# Shaping a nanobody against a nucleotidyltransferase domain

The target is a nucleotidyltransferase domain-containing protein from an Anaerolineales bacterium.

Target sequence: MVAQPILDNIQRYIHALEQHGLSVSQVALFGSYASGQTNEWSDIDLIVISPSFDGSVSIEDVNLLWHTTLEVDNRIEPIACGQKQWQEDMVTPLLNVARREGIVIKPVAEPA

Starting nanobody, numbered sequentially along the chain: EVQLVESGGGLVQAGGSLRLSCVASGIDISLYYMAWYRQPPGNERDWVATIYKRYIYYADSVKGRFTVSRDNAKNTLYLQMNSLEPEDTATYYCWDFQLKIWGQGTLVTVSS

Co-folded model of the target and the binder:
Amino acid sequence: MVAQPILDNIQRYIHALEQHGLSVSQVALFGSYASGQTNEWSDIDLIVISPSFDGSVSIEDVNLLWHTTLEVDNRIEPIACGQKQWQEDMVTPLLNVARREGIVIKPVAEPA
Amino acid sequence: EVQLVESGGGLVQAGGSLRLSCVASGIDISLYYMAWYRQPPGNERDWVATIYKRYIYYADSVKGRFTVSRDNAKNTLYLQMNSLEPEDTATYYCWDFQLKIWGQGTLVTVSS
């Protein structure tokens, strides 16, 4: 179970990305906060899933994801992933782990 | 311009060890999901290992024998290969998951 303040910060991060012009389909929370094994140094590991990443991901895209964490919560550590890639790439281990063990969060979705 | 350059391949006897390097330029490797793949002669590329922060995954065929690591100060990804077998003969590639960029590869040949 993910603590409500973490879910709130993830939603704030998604909103900030949308304010910068990135369409976010969903995010996948994985790692310590998905498993509940957190401490004061735990990162908030997110896969940011967007159709904008289906063609290519540029250095500027990666920079946007990281710079936006400074506006919200710098424990957030984002990874860009295309929407088709999230749906179709069954060979990348981190994606498989995030699907199996992570928590998918949709924009404006109510917390679980 | 982003480049990944592998090195450290060569000819080694079965049971031996090699350490491969992948030097990245144009990106800060610590922010990226990195992987090692290999292509045995006449075969498709097979996943070997993945590293993102503390999240490290290995293919079953190399688990316990290969270790992936990185040196952020040198912007370099490593693959330590121990107890090499002839079946490990392949061209080894560094891969950036987000940017979808391959290195040029380094050939490892394990003789019996």

All structures and binding changes here come from a model's predictions, not from measurements.

## Aromatic and aliphatic side chains in CDR1 and CDR2

Problem: With the starting nanobody as the reference, what does Tyr52Trp in CDR2 do?

Solution: The modelled interaction gets stronger, and this becomes the reference. Tyrosine packs against the target's Ile79 and Leu94; tryptophan keeps both and adds Phe30, Trp66, Glu77 and Pro78. The larger ring probably fills this mostly hydrophobic site better, outweighing the salt bridges that binder Lys53 loses to the target's Asp43 and Asp45.

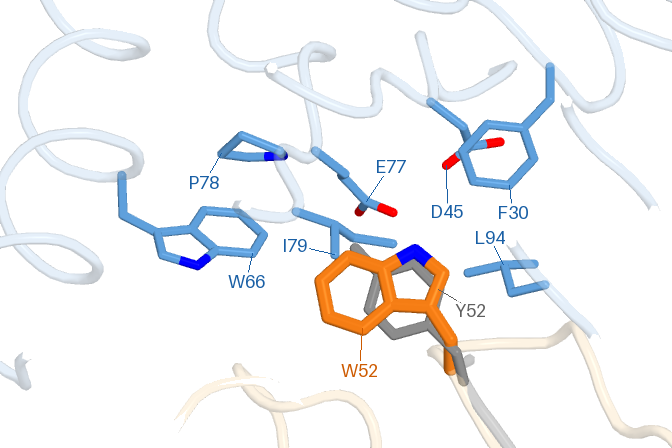
Tyr52Trp beside target Phe30, Trp66, Glu77, Pro78, Ile79 and Leu94, with the old side chain gray, the new one orange and the target's residues blue. These views use one predicted model apiece and draw its polar contacts as dashes; the text follows the consensus of the predictions, so the two can differ.

Problem: How does Tyr32Leu in CDR1 fare?

Solution: Predicted affinity falls. Tyrosine rests on the target's Val62, whereas leucine finds no lasting contact, perhaps for lack of reach. Binder Lys53 regains its salt bridges, but binder Thr50 and Trp52 slip off the target's Pro93 and Pro78, respectively.

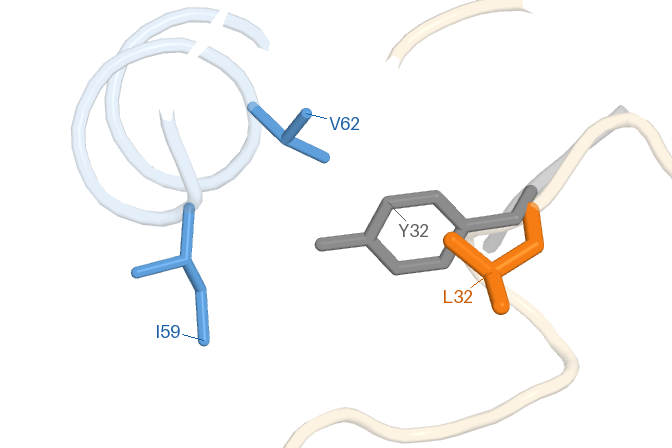
Tyr32Leu with target Ile59 and Val62.

Problem: What about Leu31Phe, one position earlier?

Solution: It comes out ahead in the prediction and is carried forward. Both side chains lie against the target's Trp66, which may favor an aromatic partner. The contacts alone do not explain the gain, since binder Thr50 loses the target's Pro93 and binder Trp52 loses Phe30.

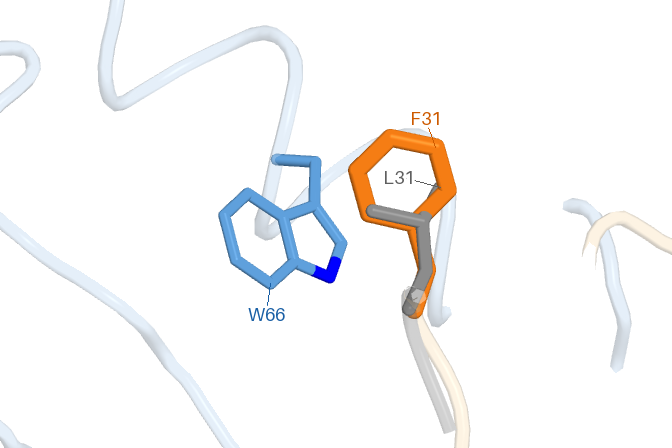
Leu31Phe with target Trp66.

Problem: This round pairs swaps in CDR2 and CDR3. What follows from Arg54Trp/Leu99Phe?

Solution: The pair is a far poorer predicted binder, with no reliable docking. In the reference, Arg54 forms salt bridges with the target's Asp43 and Asp45, and Leu99 sits against Ser58 and Ile59. Tryptophan removes the charge and phenylalanine may crowd its site; either could be responsible.

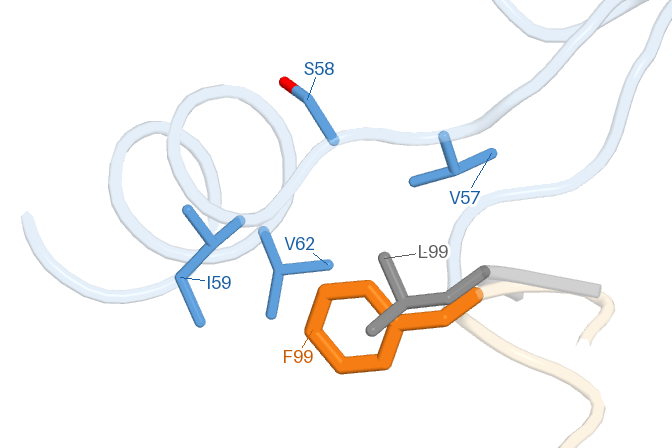
Leu99Phe with target Val57, Ser58, Ile59 and Val62.

Problem: What happens when Tyr33Gly removes a CDR1 side chain?

Solution: The variant scores below the reference in the prediction. Tyrosine lies on the target's Thr92 and Leu94 and hydrogen-bonds to the Leu94 backbone, while glycine only grazes Ile79. Binder Leu99 also loses the target's Ile59. A few contacts appear elsewhere, but they seem not to make up for the empty space beside Leu94.

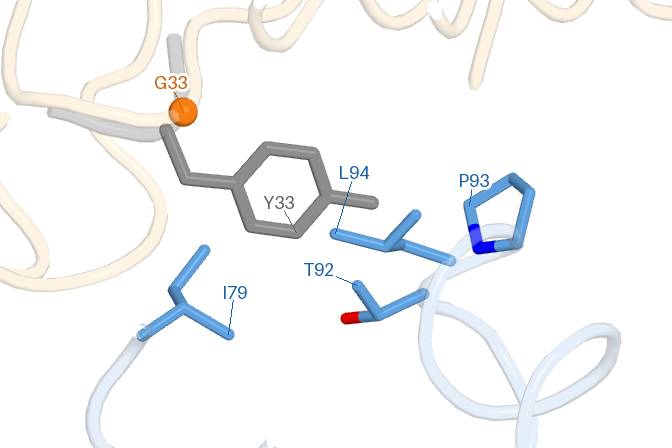
Tyr33Gly with target Ile79, Thr92, Pro93 and Leu94.

## Charged and polar side chains across the loops

Problem: How does Phe31Leu/Trp52Tyr/Tyr55Glu, spanning CDR1 and CDR2, compare?

Solution: Predicted affinity falls steeply, and the model cannot place the nanobody with confidence. Two swaps undo the earlier gains. The third replaces a tyrosine that packs on the target's Phe30, Asp45 and Leu94 and hydrogen-bonds to Asp45. Glutamate might be repelled by that aspartate, though this round does not isolate its effect.

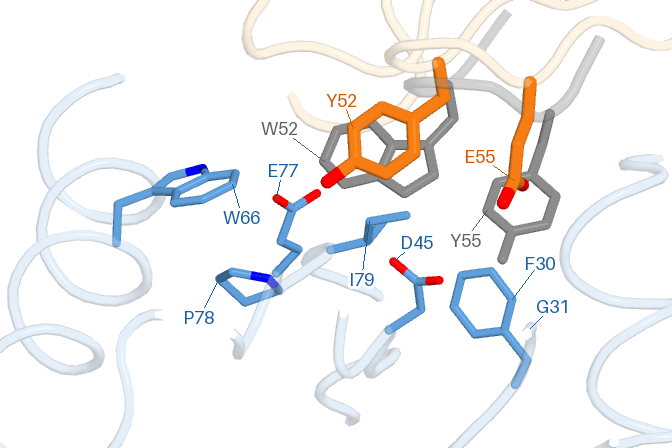
Trp52Tyr and Tyr55Glu with target Phe30, Asp45, Trp66, Glu77 and Ile79.

Problem: What does Tyr33Asp/Lys53Phe/Tyr55Trp do to the same two loops?

Solution: It comes out far behind in the prediction, without a dependable binding mode. Aspartate would bring charge to the target's hydrophobic Leu94, phenylalanine removes a positive charge beside Glu77, and tryptophan adds bulk near Phe30. Any of these could contribute.

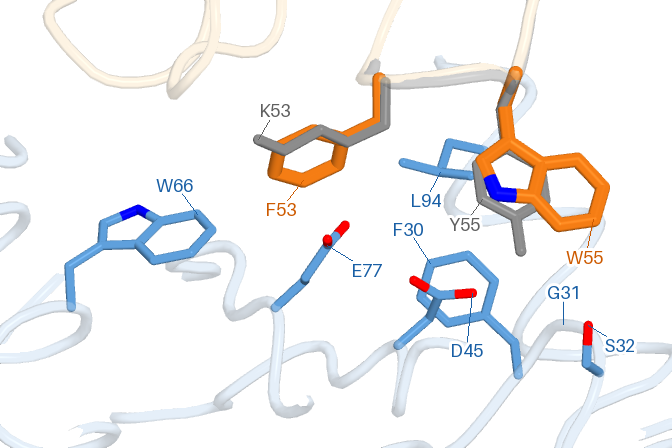
Tyr55Trp and Lys53Phe with target Phe30, Asp45, Trp66, Glu77 and Leu94.

Problem: What is the effect of Ile27Leu/Phe31Asp, both in CDR1?

Solution: The modelled interaction gets much weaker. Ile27 packs on the target's Ile59 and Phe31 on Trp66, but their replacements hardly reach those partners. Binder Phe97 gains the target's Ile79, apparently little compensation. Aspartate seems a poor match for a tryptophan surface, although the altered branching at 27 may matter too.

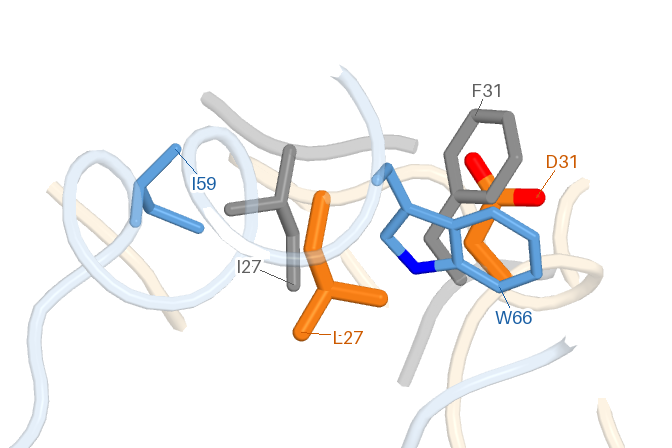
Phe31Asp and Ile27Leu with target Ile59 and Trp66.

Problem: Tyr55Arg adds a positive charge to CDR2. How does it fare?

Solution: It is a poorer predicted binder. Arginine forms a salt bridge with the target's Asp45 and touches Gly31, but gives up Phe30 and Leu94. The backbone of binder Phe31 gains a hydrogen bond to the target's Trp66, while binder Tyr57 loses Pro93 and Leu94. The long, charged side chain may disturb neighboring packing by more than its salt bridge repays.

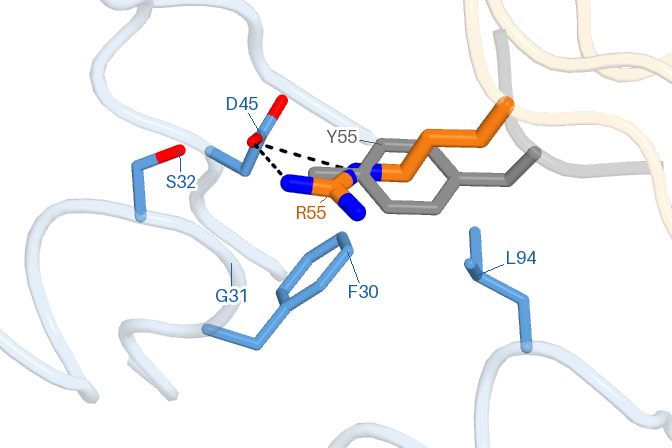
Tyr55Arg with target Phe30, Gly31, Ser32, Asp45 and Leu94.

Problem: Where does Arg54Ser/Tyr57Asp/Leu99Phe, in CDR2 and CDR3, land?

Solution: It scores far below the reference, and the predicted docking is uncertain. Serine cannot keep the salt bridges of Arg54, and aspartate replaces a ring lying on the target's nonpolar Pro93, Leu94 and Val97. Phe99 again accompanies a large drop, but again alongside the loss of Arg54, so their effects stay entangled.

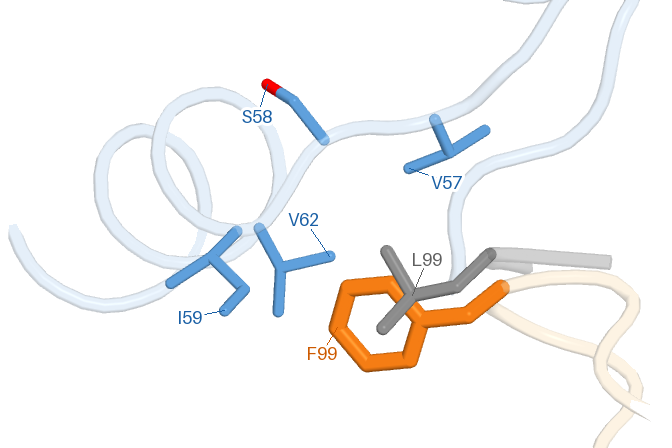
Leu99Phe with target Val57, Ser58, Ile59 and Val62.

Problem: What comes of Tyr33Arg/Tyr55Phe in CDR1 and CDR2?

Solution: Predicted affinity drops sharply, and no convincing complex emerges. Phenylalanine lacks only the hydroxyl that can bond to the target's Asp45. Arginine at 33 is the more drastic change, bringing length and charge to the target's Thr92 and Leu94. That makes it a plausible cause, though an unproven one.

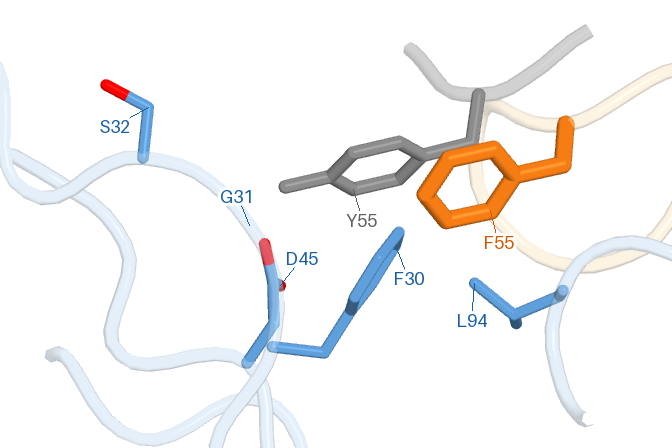
Tyr55Phe with target Phe30, Gly31, Ser32, Asp45 and Leu94.

## CDR2 and the neighboring loops

Problem: How does moving ring bulk around with Tyr32Ile/Thr50Phe/Trp52Ile turn out?

Solution: The design falls far behind in the prediction and has no trustworthy placement. The isoleucines replace rings that cover the target's Val62 and its surface from Trp66 to Leu94. Thr50 only brushes the target's Pro93, and there may be no room for phenylalanine there. Staying hydrophobic is apparently not enough when the shapes change.

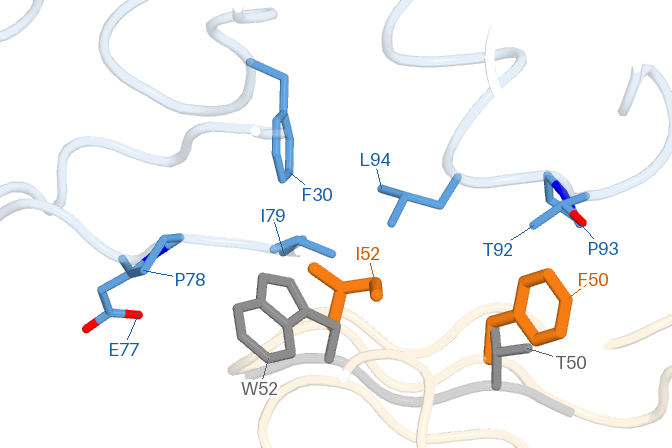
Trp52Ile and Thr50Phe with target Phe30, Glu77, Pro78, Ile79, Pro93 and Leu94.

Problem: What does Arg54His/Leu99Met do to CDR2 and CDR3?

Solution: The modelled interaction gets weaker. Histidine, shorter and mostly uncharged, loses the salt bridges to the target's Asp43 and Asp45. Methionine keeps Ile59 but not Ser58. Binder Lys53 picks up the target's Asp45, and binder Gln98 forms a backbone hydrogen bond with Val57, yet these seem insufficient to offset the two swaps.

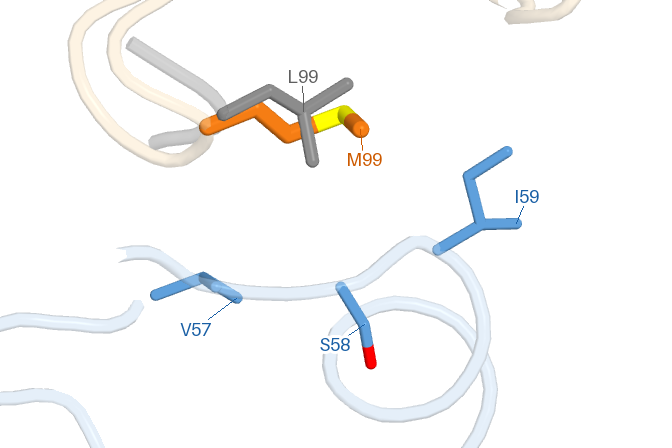
Leu99Met with target Val57, Ser58 and Ile59.

Problem: How does Lys53Arg/Tyr57Leu, within CDR2, compare?

Solution: It is a better predicted binder and becomes the reference. Arginine keeps lysine's packing on the target's Trp66 and Glu77 and adds a salt bridge to Glu77. Leucine covers Pro93, Leu94 and Val97, as tyrosine does. Binder Trp52 regains the target's Phe30 and takes over hydrogen bonding to Asp45 from binder Tyr55, while the backbone of binder Phe31 bonds to Trp66. The salt bridge may help, but neither swap is tested alone.

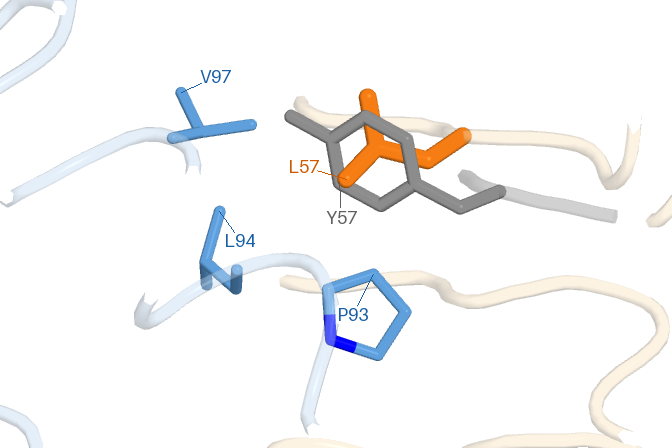
Tyr57Leu with target Pro93, Leu94 and Val97.

Problem: Phe31Leu/Tyr33Asn/Tyr55Val removes rings from CDR1 and CDR2. What is the result?

Solution: Predicted affinity rises, and all three swaps are carried forward. Leu31 keeps both the packing and the backbone hydrogen bond to the target's Trp66. Asn33 still touches Ile79 and Leu94, though it loses Thr92 and the bond to the Leu94 backbone. Val55 only skims Phe30 and Gly31, where tyrosine packs. These contacts do not account for the gain, and no single swap can take the credit.

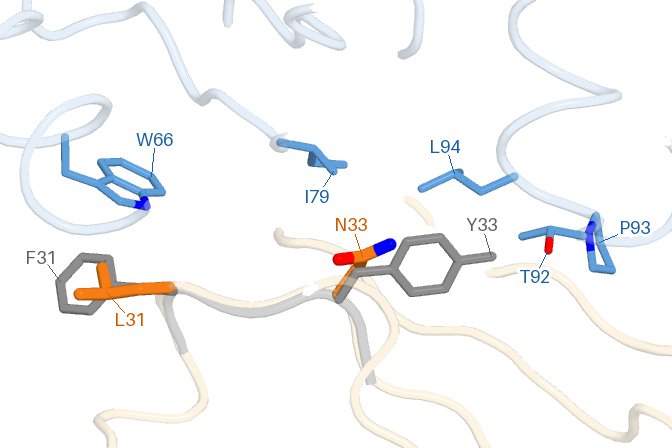
Tyr33Asn and Phe31Leu with target Trp66, Ile79, Thr92, Pro93 and Leu94.

Problem: What happens with Arg53Gly/Lys100Glu in CDR2 and CDR3?

Solution: The pair comes out behind in the prediction. Glycine gives up the target's Trp66 and the salt bridge to Glu77, and glutamate loses lysine's hydrogen bond to Gln85. Binder Val2, Asn33 and Trp52 also lose the target's Ile59, Ile79 and Leu94, respectively, though Trp52 now packs on Asp45. Both swaps make the binder more negative, which probably suits this partly acidic site poorly.

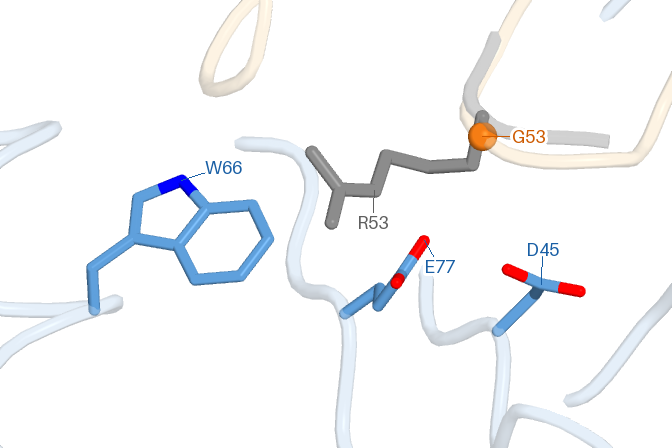
Arg53Gly with target Asp45, Trp66 and Glu77.

Problem: What does Trp52Arg in CDR2 do by itself?

Solution: The modelled interaction gets far weaker, and the nanobody has no well-defined position. Although the target's Asp45 and Glu77 are close by, arginine probably cannot replace the broad ring that spans Phe30, Trp66, Pro78, Ile79 and Leu94.

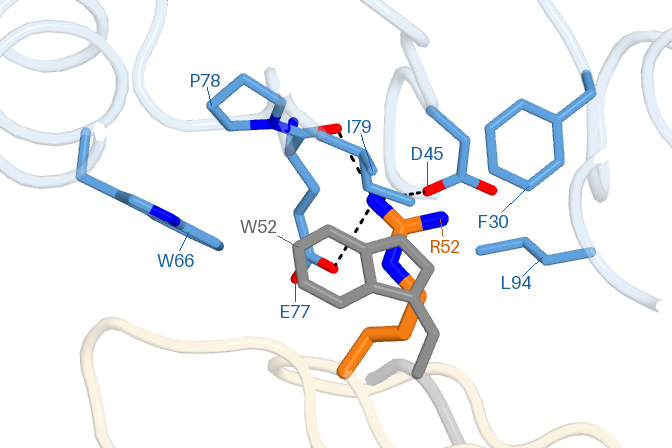
Trp52Arg with target Phe30, Asp45, Trp66, Glu77, Pro78, Ile79 and Leu94.

## The whole interface

The best design is the reference from round 15. It carries Tyr33Asn/Tyr52Trp/Lys53Arg/Tyr55Val/Tyr57Leu, with position 31 back to leucine. It is a far better predicted binder than the start, and its interface is modelled with confidence.

Its sequence: EVQLVESGGGLVQAGGSLRLSCVASGIDISLYNMAWYRQPPGNERDWVATIWRRVILYADSVKGRFTVSRDNAKNTLYLQMNSLEPEDTATYYCWDFQLKIWGQGTLVTVSS

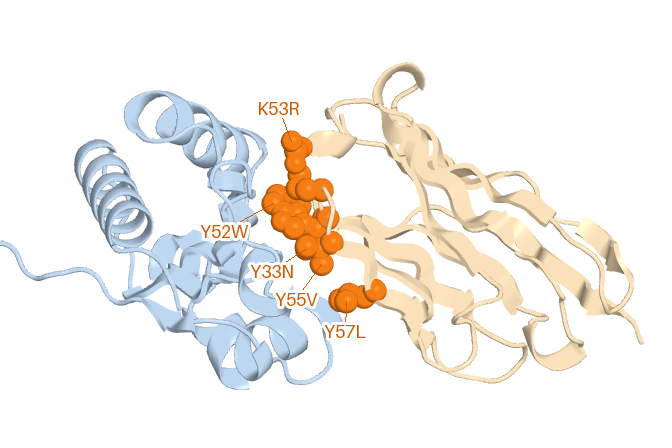
The whole final complex, with the target pale blue, the binder pale orange and the side chains that differ from the start as orange spheres.

The predictions favor tryptophan at binder position 52, covering the target's hydrophobic surface around Ile79 and hydrogen-bonding to Asp45. Beside it, they favor arginines at 53 and 54, facing the target's Glu77 and Asp43, although those positions are changed only in combinations.

Around this core, the favored design is largely nonpolar. Binder Leu31 meets the target's Trp66, as phenylalanine also can, and binder Tyr32 reaches Val62. Binder Val2, Ile27 and Leu99 gather on the target's Ile59, while binder Trp47 and Leu57 cover Pro93. In CDR3, Phe97 packs on the target's Ile79 and Leu95, and Gln98 and Lys100 hydrogen-bond to the target's Ala80 backbone and Gln85, respectively. Binder positions 33 and 55 can take smaller neutral residues, at least as asparagine and valine together.

The predictions disfavor arginine at 52 or 55, leucine at 32 and glycine at 33. With less certainty, because the swaps come in groups, they also argue against acidic residues at 31, 33, 55, 57 and 100, and against extra bulk at 50 and 99.